Designing a minibinder against RsfS

The target was the ribosomal silencing factor RsfS from Petrotogaceae.

Target sequence: MLKSEVFESVKEIVELLDEKEGMDISVIDMENSEIMVDYFIIVSGNSDTHMAALRDEVVRYLKDENIPILSYDKSSGYDWMIVDAGTFIVHIFSQEGRSFYDLESLWGEQKKIENII

Starting binder sequence: MSEEEREKLYRLRRLKIKYAAAKHAFERGKRNEKARRELEEVRREFEEVDPEGHKEIIKIIDEILASR

Co-folded model of the target and the binder:
């Protein structure tokens, strides 16, 4: 899958998450990282139910677009859910989990994508 | 590659991300008890899934937990 095609999927997922009231949506270009992935998409939800809804929207998008789902977190009630599509990974956090794990600081040398919406 | 090996590979990919994040949180001094529990859980999962292939990560976790 071309990186430009991956980025189009990333943009559509950002729009999805925004429409479903996902908070603080952030995209990191993971080029040159030790993680073999093109992009991280990071979003916060305001409750366990909201986080699960965001996850389910992402999973539905991936299925509708015939994008493989390598793995994803199915349980609710956690601070952090991952949906791994291979070429990008969606990270869905509670507000507390987002602050605790601070992925943006951890991969701060990576390029943050500006003005994606 | 078998279906079982592929599933293991994808699980390890998530574990490496969680390891990096838990280690980062612990090193920055955030909620030491929570970060310690997250590292212990990640260690347990690495040992369950691929103890021989990730001995270095398990050793690093053990050293971190021993140092407090």
């Amino acid at each position: 899958m071309l990186k430009s095609e991956v980025f189009e999927s990333v943009k559509e997922i950002v729009e999805l998450l925004d429409e479903k009231e996902g908070m603080d949506i952030s995209v990191i270009d993971m080029e040159n990282s030790e993680i073999m992935v093109d992009y991280f998409i990071i979003v916060s939800g305001n409750s366990d139910t909201h986080m699960a809804a965001l996850r389910d929207e992402v999973v539905r998008y991936l299925k509708d677009e015939n994008i493989p789902i390598l793995s994803y977190d199915k349980s609710s009630g956690y601070d952090w859910m991952i949906v791994d599509a291979g070429t990008f990974i969606v990270h869905i956090f509670s507000q507390e989990g987002r602050s605790f794990y601070d992925l943006e600081s951890l991969w701060g040398e990576q390029k943050k994508i500006e003005n994606i919406i | 590659m078998s279906e079982e090996e592929r599933e293991k590979l994808y699980r390890l990919r998530r574990l490496k991300i969680k390891y990096a994040a838990a280690k980062h949180a612990f090193e920055r001094g955030k909620r030491n008890e929570k970060a310690r529990r997250e590292l212990e859980e990640v260690r347990r999962e690495f040992e369950e899934v691929d103890p021989e292939g990730h001995k270095e990560i398990i050793k690093i976790i053990d050293e971190i937990l021993a140092s407090r």

All structures and effects on binding came from a computer model, and none was measured.

The first mutant combined Y10V, I17S and A22W in the binder's first helix. Y10 had rested on the target's L70 and I17 on its I35, W80 and W107, while A22 had grazed its Y101. The predicted effect on binding was detrimental. V10 kept its contact and W22 reached target F100 and Y101, but S17 hardly met the hydrophobic patch. Losing the isoleucine was a plausible cause, though it was not tested alone.

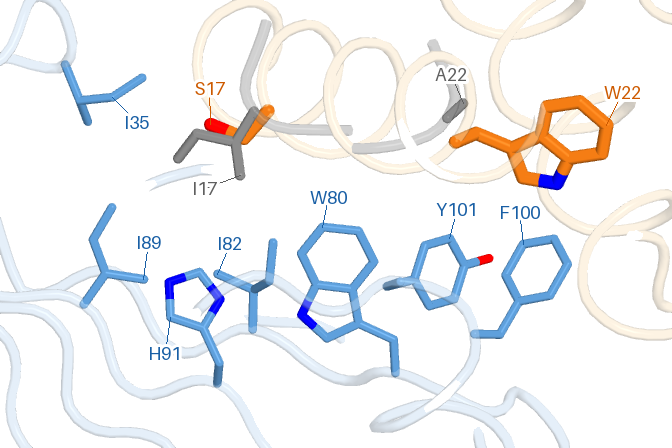
I17S and A22W near target I35, W80, F100 and Y101, with old side chains gray, new ones orange and target residues blue. The close-ups each come from a single predicted structure, whose polar contacts are dashed; the text follows the consensus of the predictions, so the two can differ.

Next came R13L. This first-helix arginine had formed a salt bridge with target D84 and hydrogen bonds to the backbone of target M36 and G86. The modelled interface was less stable than the starting one. Leucine lay against target I35, but its side chain cannot hydrogen bond, which probably explained the loss.

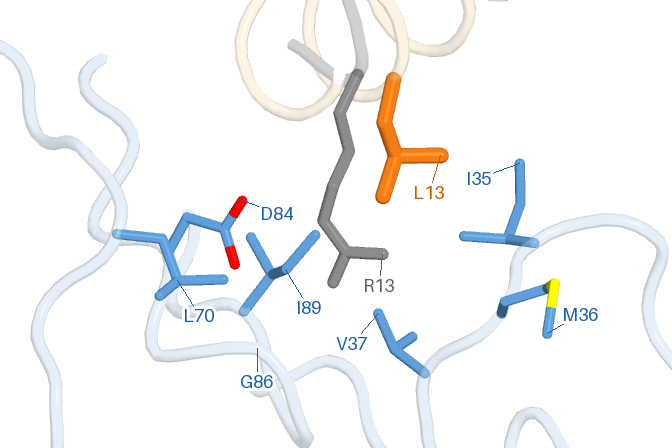
R13L beside target I35, M36, D84 and G86.

Another mutant joined R13K with A21I and K30E. Alongside the arginine's polar contacts, A21 had touched target W80 and Y101, and K30, in the binder's loop, target S99 and F100. With these changes, the binder was predicted to bind far more loosely than the start. It could not be placed reliably, so no contacts showed which change was responsible.

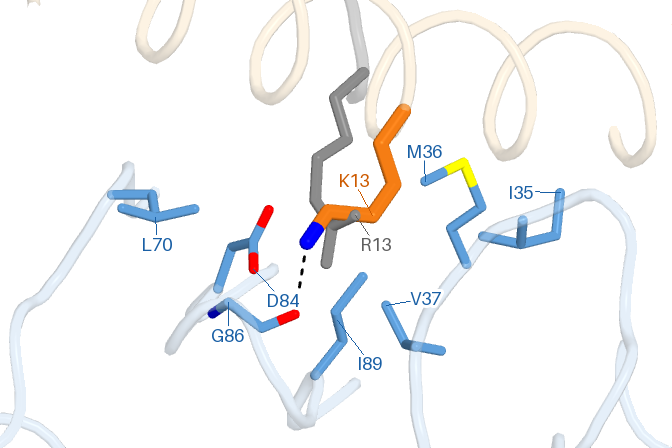
R13K near target M36, D84 and G86.

On the second helix, K34Q replaced a lysine that paired with target D79 and leaned on target F100. What this did to computed binding was leave it about as it was. Glutamine kept the F100 contact without the salt bridge, suggesting that the charge pair contributed little.

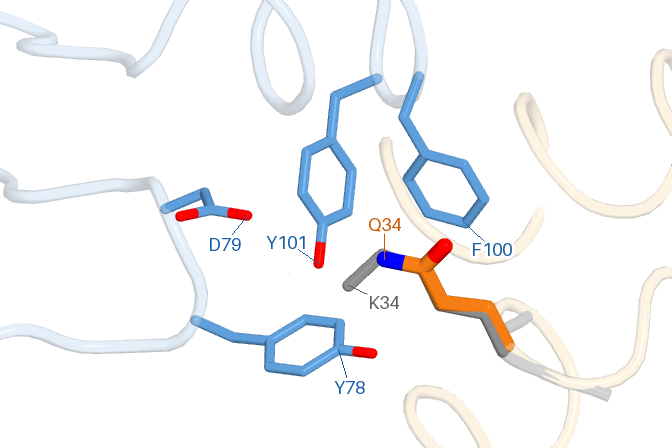
K34Q beside target D79 and F100.

A20S added a hydroxyl to a first-helix alanine that sat against target W107. This binder was a stronger predicted hit than the start and became the best design so far. Serine only brushed target L106, but binder F26 and N32 settled onto target F100, and binder E38 onto target Y78. The benefit may have come from this resettling.

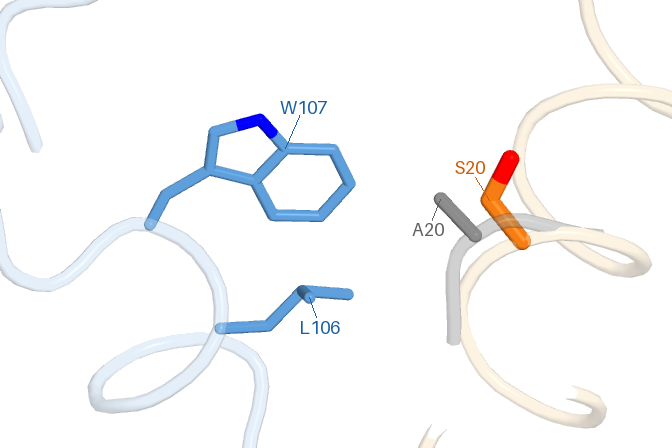
A20S near target L106 and W107.

With S20 carried forward, R13I removed the arginine's links to target M36, G86 and D84. The effect on predicted binding was severely detrimental, and no dependable binding arrangement emerged. Like leucine, isoleucine offers no side-chain hydrogen bond, and its branching near the backbone may have fitted poorly too.

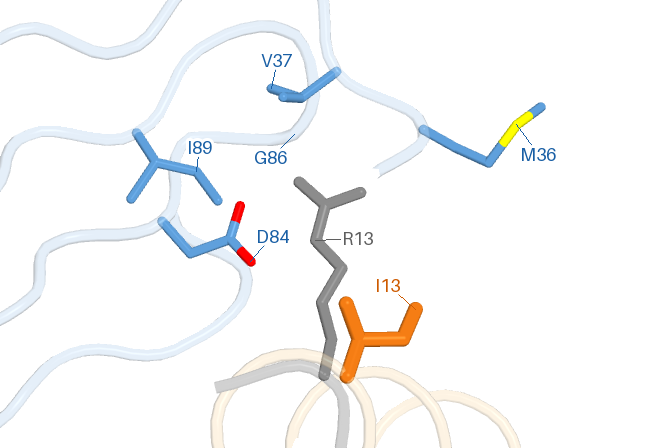
R13I laid onto the earlier design's pose, near target M36, D84 and G86.

H24Q changed a first-helix histidine that lay against target L106. The modelled interface was more stable, and the change was kept. Glutamine held the same contact, while hydrogen bonds appeared from binder R14, R28 and K30 to the target's S71, S105 and F100 backbone, respectively. The gain therefore seemed indirect.

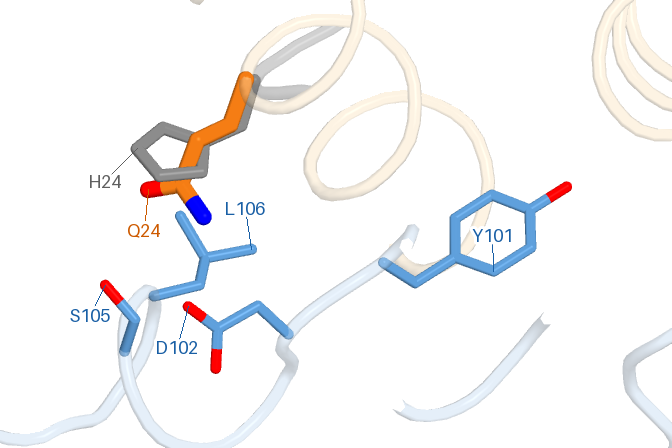
H24Q beside target D102, S105 and L106.

K34R altered the lysine that now touched target Y78 and paired with target D79. The binder was expected to bind about as tightly as the best design so far, so lysine stayed. Arginine added a salt bridge to target D48 and a hydrogen bond to the backbone of target G77. Such bonds compete with water, which may be why adding them here mattered so little.

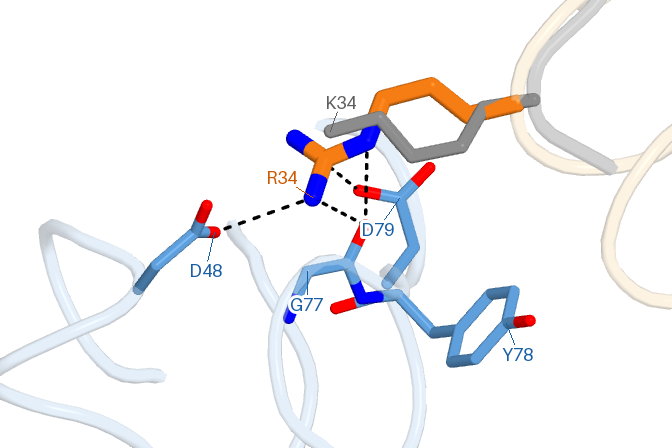
K34R among target D48, G77, Y78 and D79.

E38D shortened a second-helix glutamate that rested on target Y78. What this did to predicted binding was weaken it. Aspartate hydrogen bonded to target Y101, but binder R14 lost target S71 and I82, and binder K18 lost its salt bridge to target D73. Accommodating the shorter side chain may have disturbed the first helix's fit.

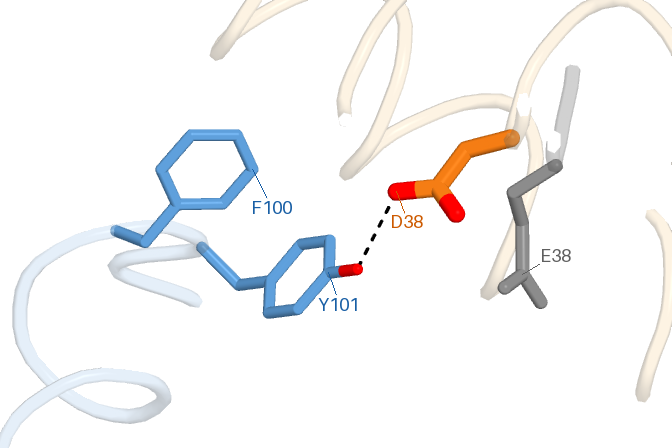
E38D near target F100 and Y101, with the old binder laid onto the new pose.

K18E reversed the charge of that first-helix lysine, which had paired with target D73 and lain across target W80 and I82. This was a weaker computed hit than the best design so far. Glutamate kept only W80, and was probably repelled by the target's aspartate.

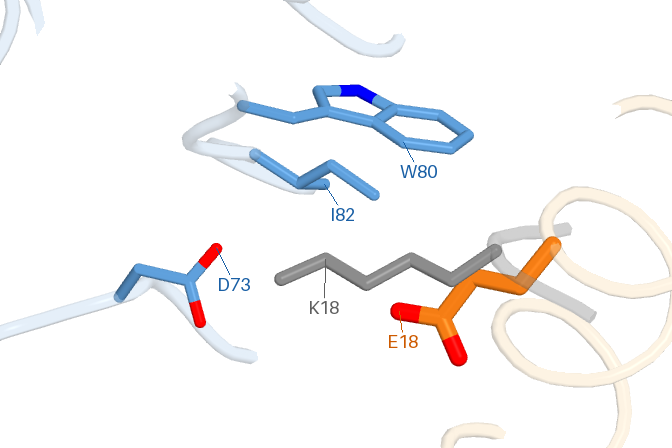
K18E beside target D73, W80 and I82.

Y10L, R13K and R14Y came together. Y10 had touched target L70, R13 target M36, G86 and D84, and R14 target S71, D73 and I82. The predicted effect was strongly detrimental. The binder sat differently, with L10 on target W80 and Y101, K13 paired with target D73, and Y14 over by target E34 and W107. Losing both arginines may have unmoored the helix, but no single change could be blamed.

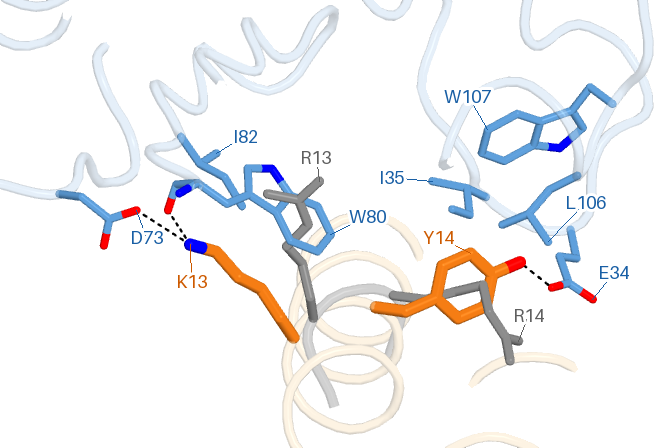
R13K and R14Y near target E34, D73, W80 and W107, with the old binder laid onto the new pose.

I17Q, A21S and F26Y made three first-helix residues more polar. I17 had contacted target I35 and W80, A21 target W80 and Y101, and F26 target F100. The modelled interface was far less stable, with no trustworthy placement of the binder. Burying polar groups against nonpolar surfaces is costly, a likely reason for the combined loss.

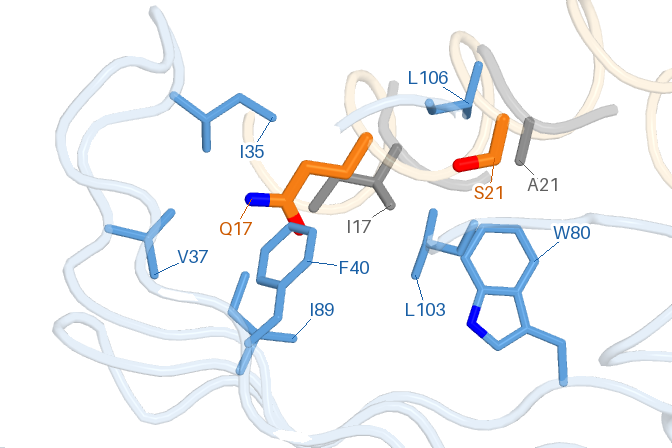
I17Q and A21S near target I35, F40 and W80.

A25Q lengthened a first-helix alanine that touched target F100. The binder was predicted to bind much as before, and the change was not kept. Glutamine added packing and a backbone hydrogen bond with target Y101, but binder A21 lost Y101 and binder R28 lost target S105. Gains and losses apparently cancelled.

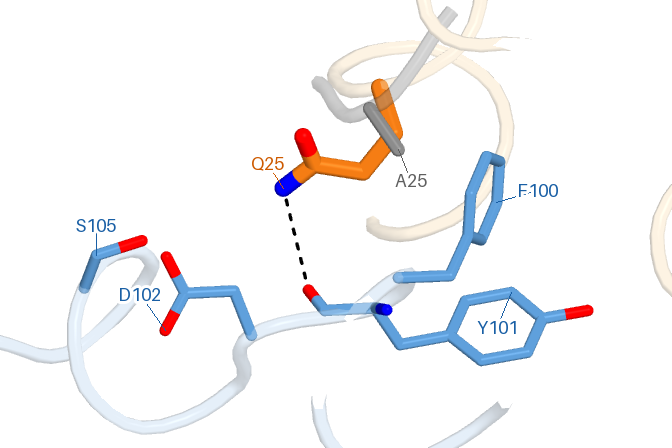
A25Q beside target F100, Y101 and S105.

Then came R13V, K18R and E38R. R13 had bonded to target M36, G86 and D84, K18 had met target D73, W80 and I82, and E38 target Y78. What the trio did to computed binding was weaken it greatly. No reliable structure was available to explain this, although valine resembled the other nonpolar replacements for R13.

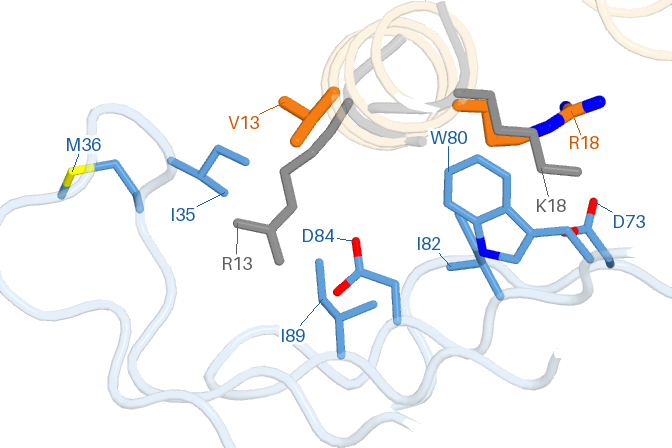
R13V and K18R laid onto the earlier design's pose, near target M36, D73, W80 and D84.

Another mutant carried R14Y, A21G and A35P. R14 had engaged target S71, D73 and I82, A21 target W80 and Y101, and the second helix's A35 target F100. It was a far weaker predicted hit than the best design so far. Tyrosine replaced the D73 salt bridge with a hydrogen bond, glycine only skimmed its neighbours, and proline stayed on F100. Glycine and proline both tend to destabilize helices, which may have compounded the lost charge and packing.

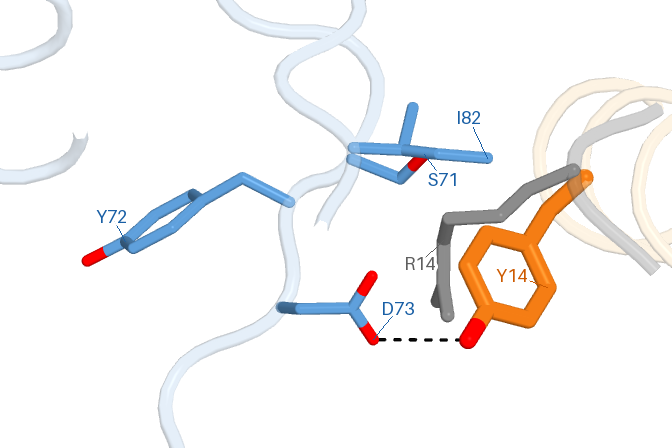
R14Y beside target S71, D73 and I82.

Y10V and R13Q were combined with Q24H, a return to histidine. Y10 had rested on target L70, R13 had bonded to target M36, G86 and D84, and Q24 had touched target L106. The modelled interface was more stable, and all three changes were carried forward. V10 still met L70. Q13 lay against target I35 and kept the M36 backbone bond without the salt bridge, hinting that this hydrogen bond mattered more than charge. H24 now packed against and hydrogen bonded to target D102, S105 and L106. Since glutamine had earlier beaten histidine there, context may have mattered, and the credit could not be divided.

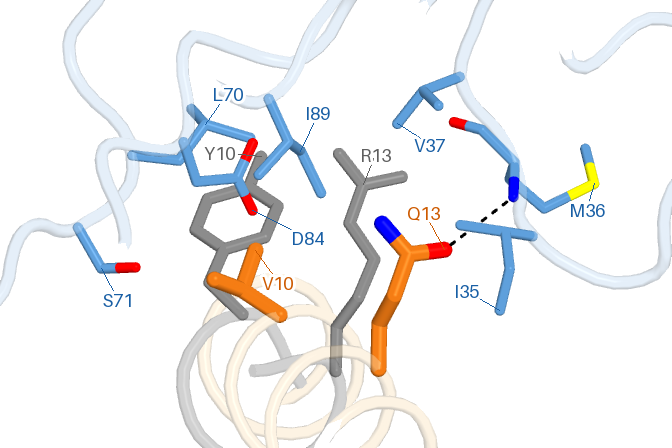
R13Q and Y10V near target I35, M36, L70 and D84.

S20A restored alanine in place of the serine that just grazed target L106. The binder was predicted to bind more loosely, so serine stayed. Alanine regained target W107, while binder F26 and N32 came away from target F100. This mirrored A20S and supported the idea that serine helped through contacts elsewhere.

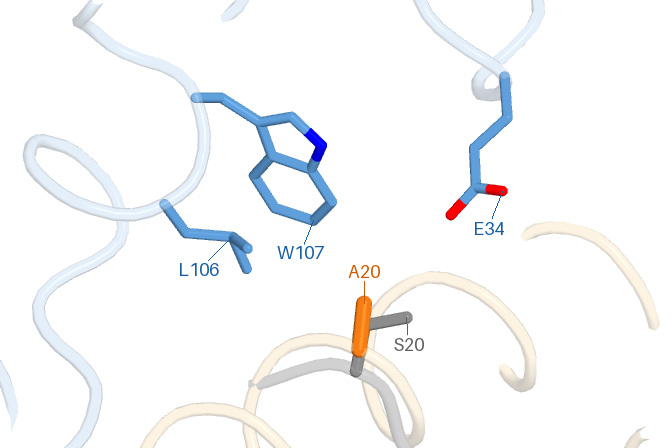
S20A near target E34, L106 and W107.

The best design overall therefore carried Y10V, R13Q and A20S, with position 24 back at histidine. Its interface was modelled with confidence, and it was predicted to bind far better than the start.

Final binder sequence: MSEEEREKLVRLQRLKIKYSAAKHAFERGKRNEKARRELEEVRREFEEVDPEGHKEIIKIIDEILASR

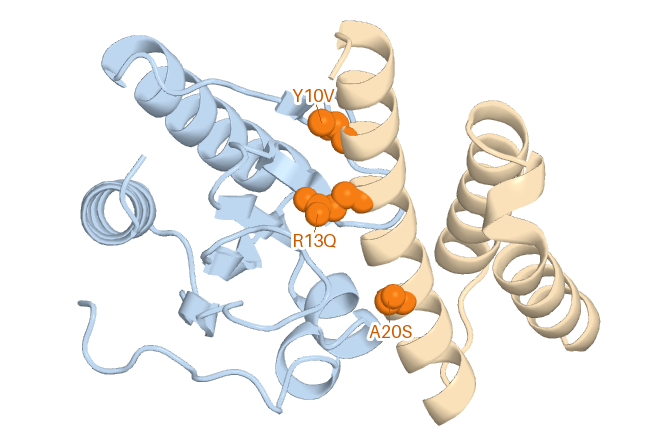
The final complex, with the target pale blue, the binder pale orange and side chains that differ from the start as orange spheres.

So what did this target want from a binder? The predictions favored a first helix with nonpolar I17 and A21 against the patch around target W80, and positive R14 and K18 near target D73. At binder position 13 they favored a side chain that hydrogen bonded to the target's M36 backbone, as glutamine and arginine did. Valine sufficed at 10, serine beat alanine at 20, and histidine or glutamine could serve at 24, beside target L106. Binder A25, F26, K30, N32 and A35 gathered around target F100, and glutamate suited position 38 better than aspartate.

The predictions argued against nonpolar residues at binder position 13 and a negative charge at 18. Less certainly, because the changes came in groups, they also disfavored polar residues at 17 and 21, tyrosine at 14, and glycine or proline within the helices. Extra polar contacts from binder positions 25 and 34 brought no predicted gain.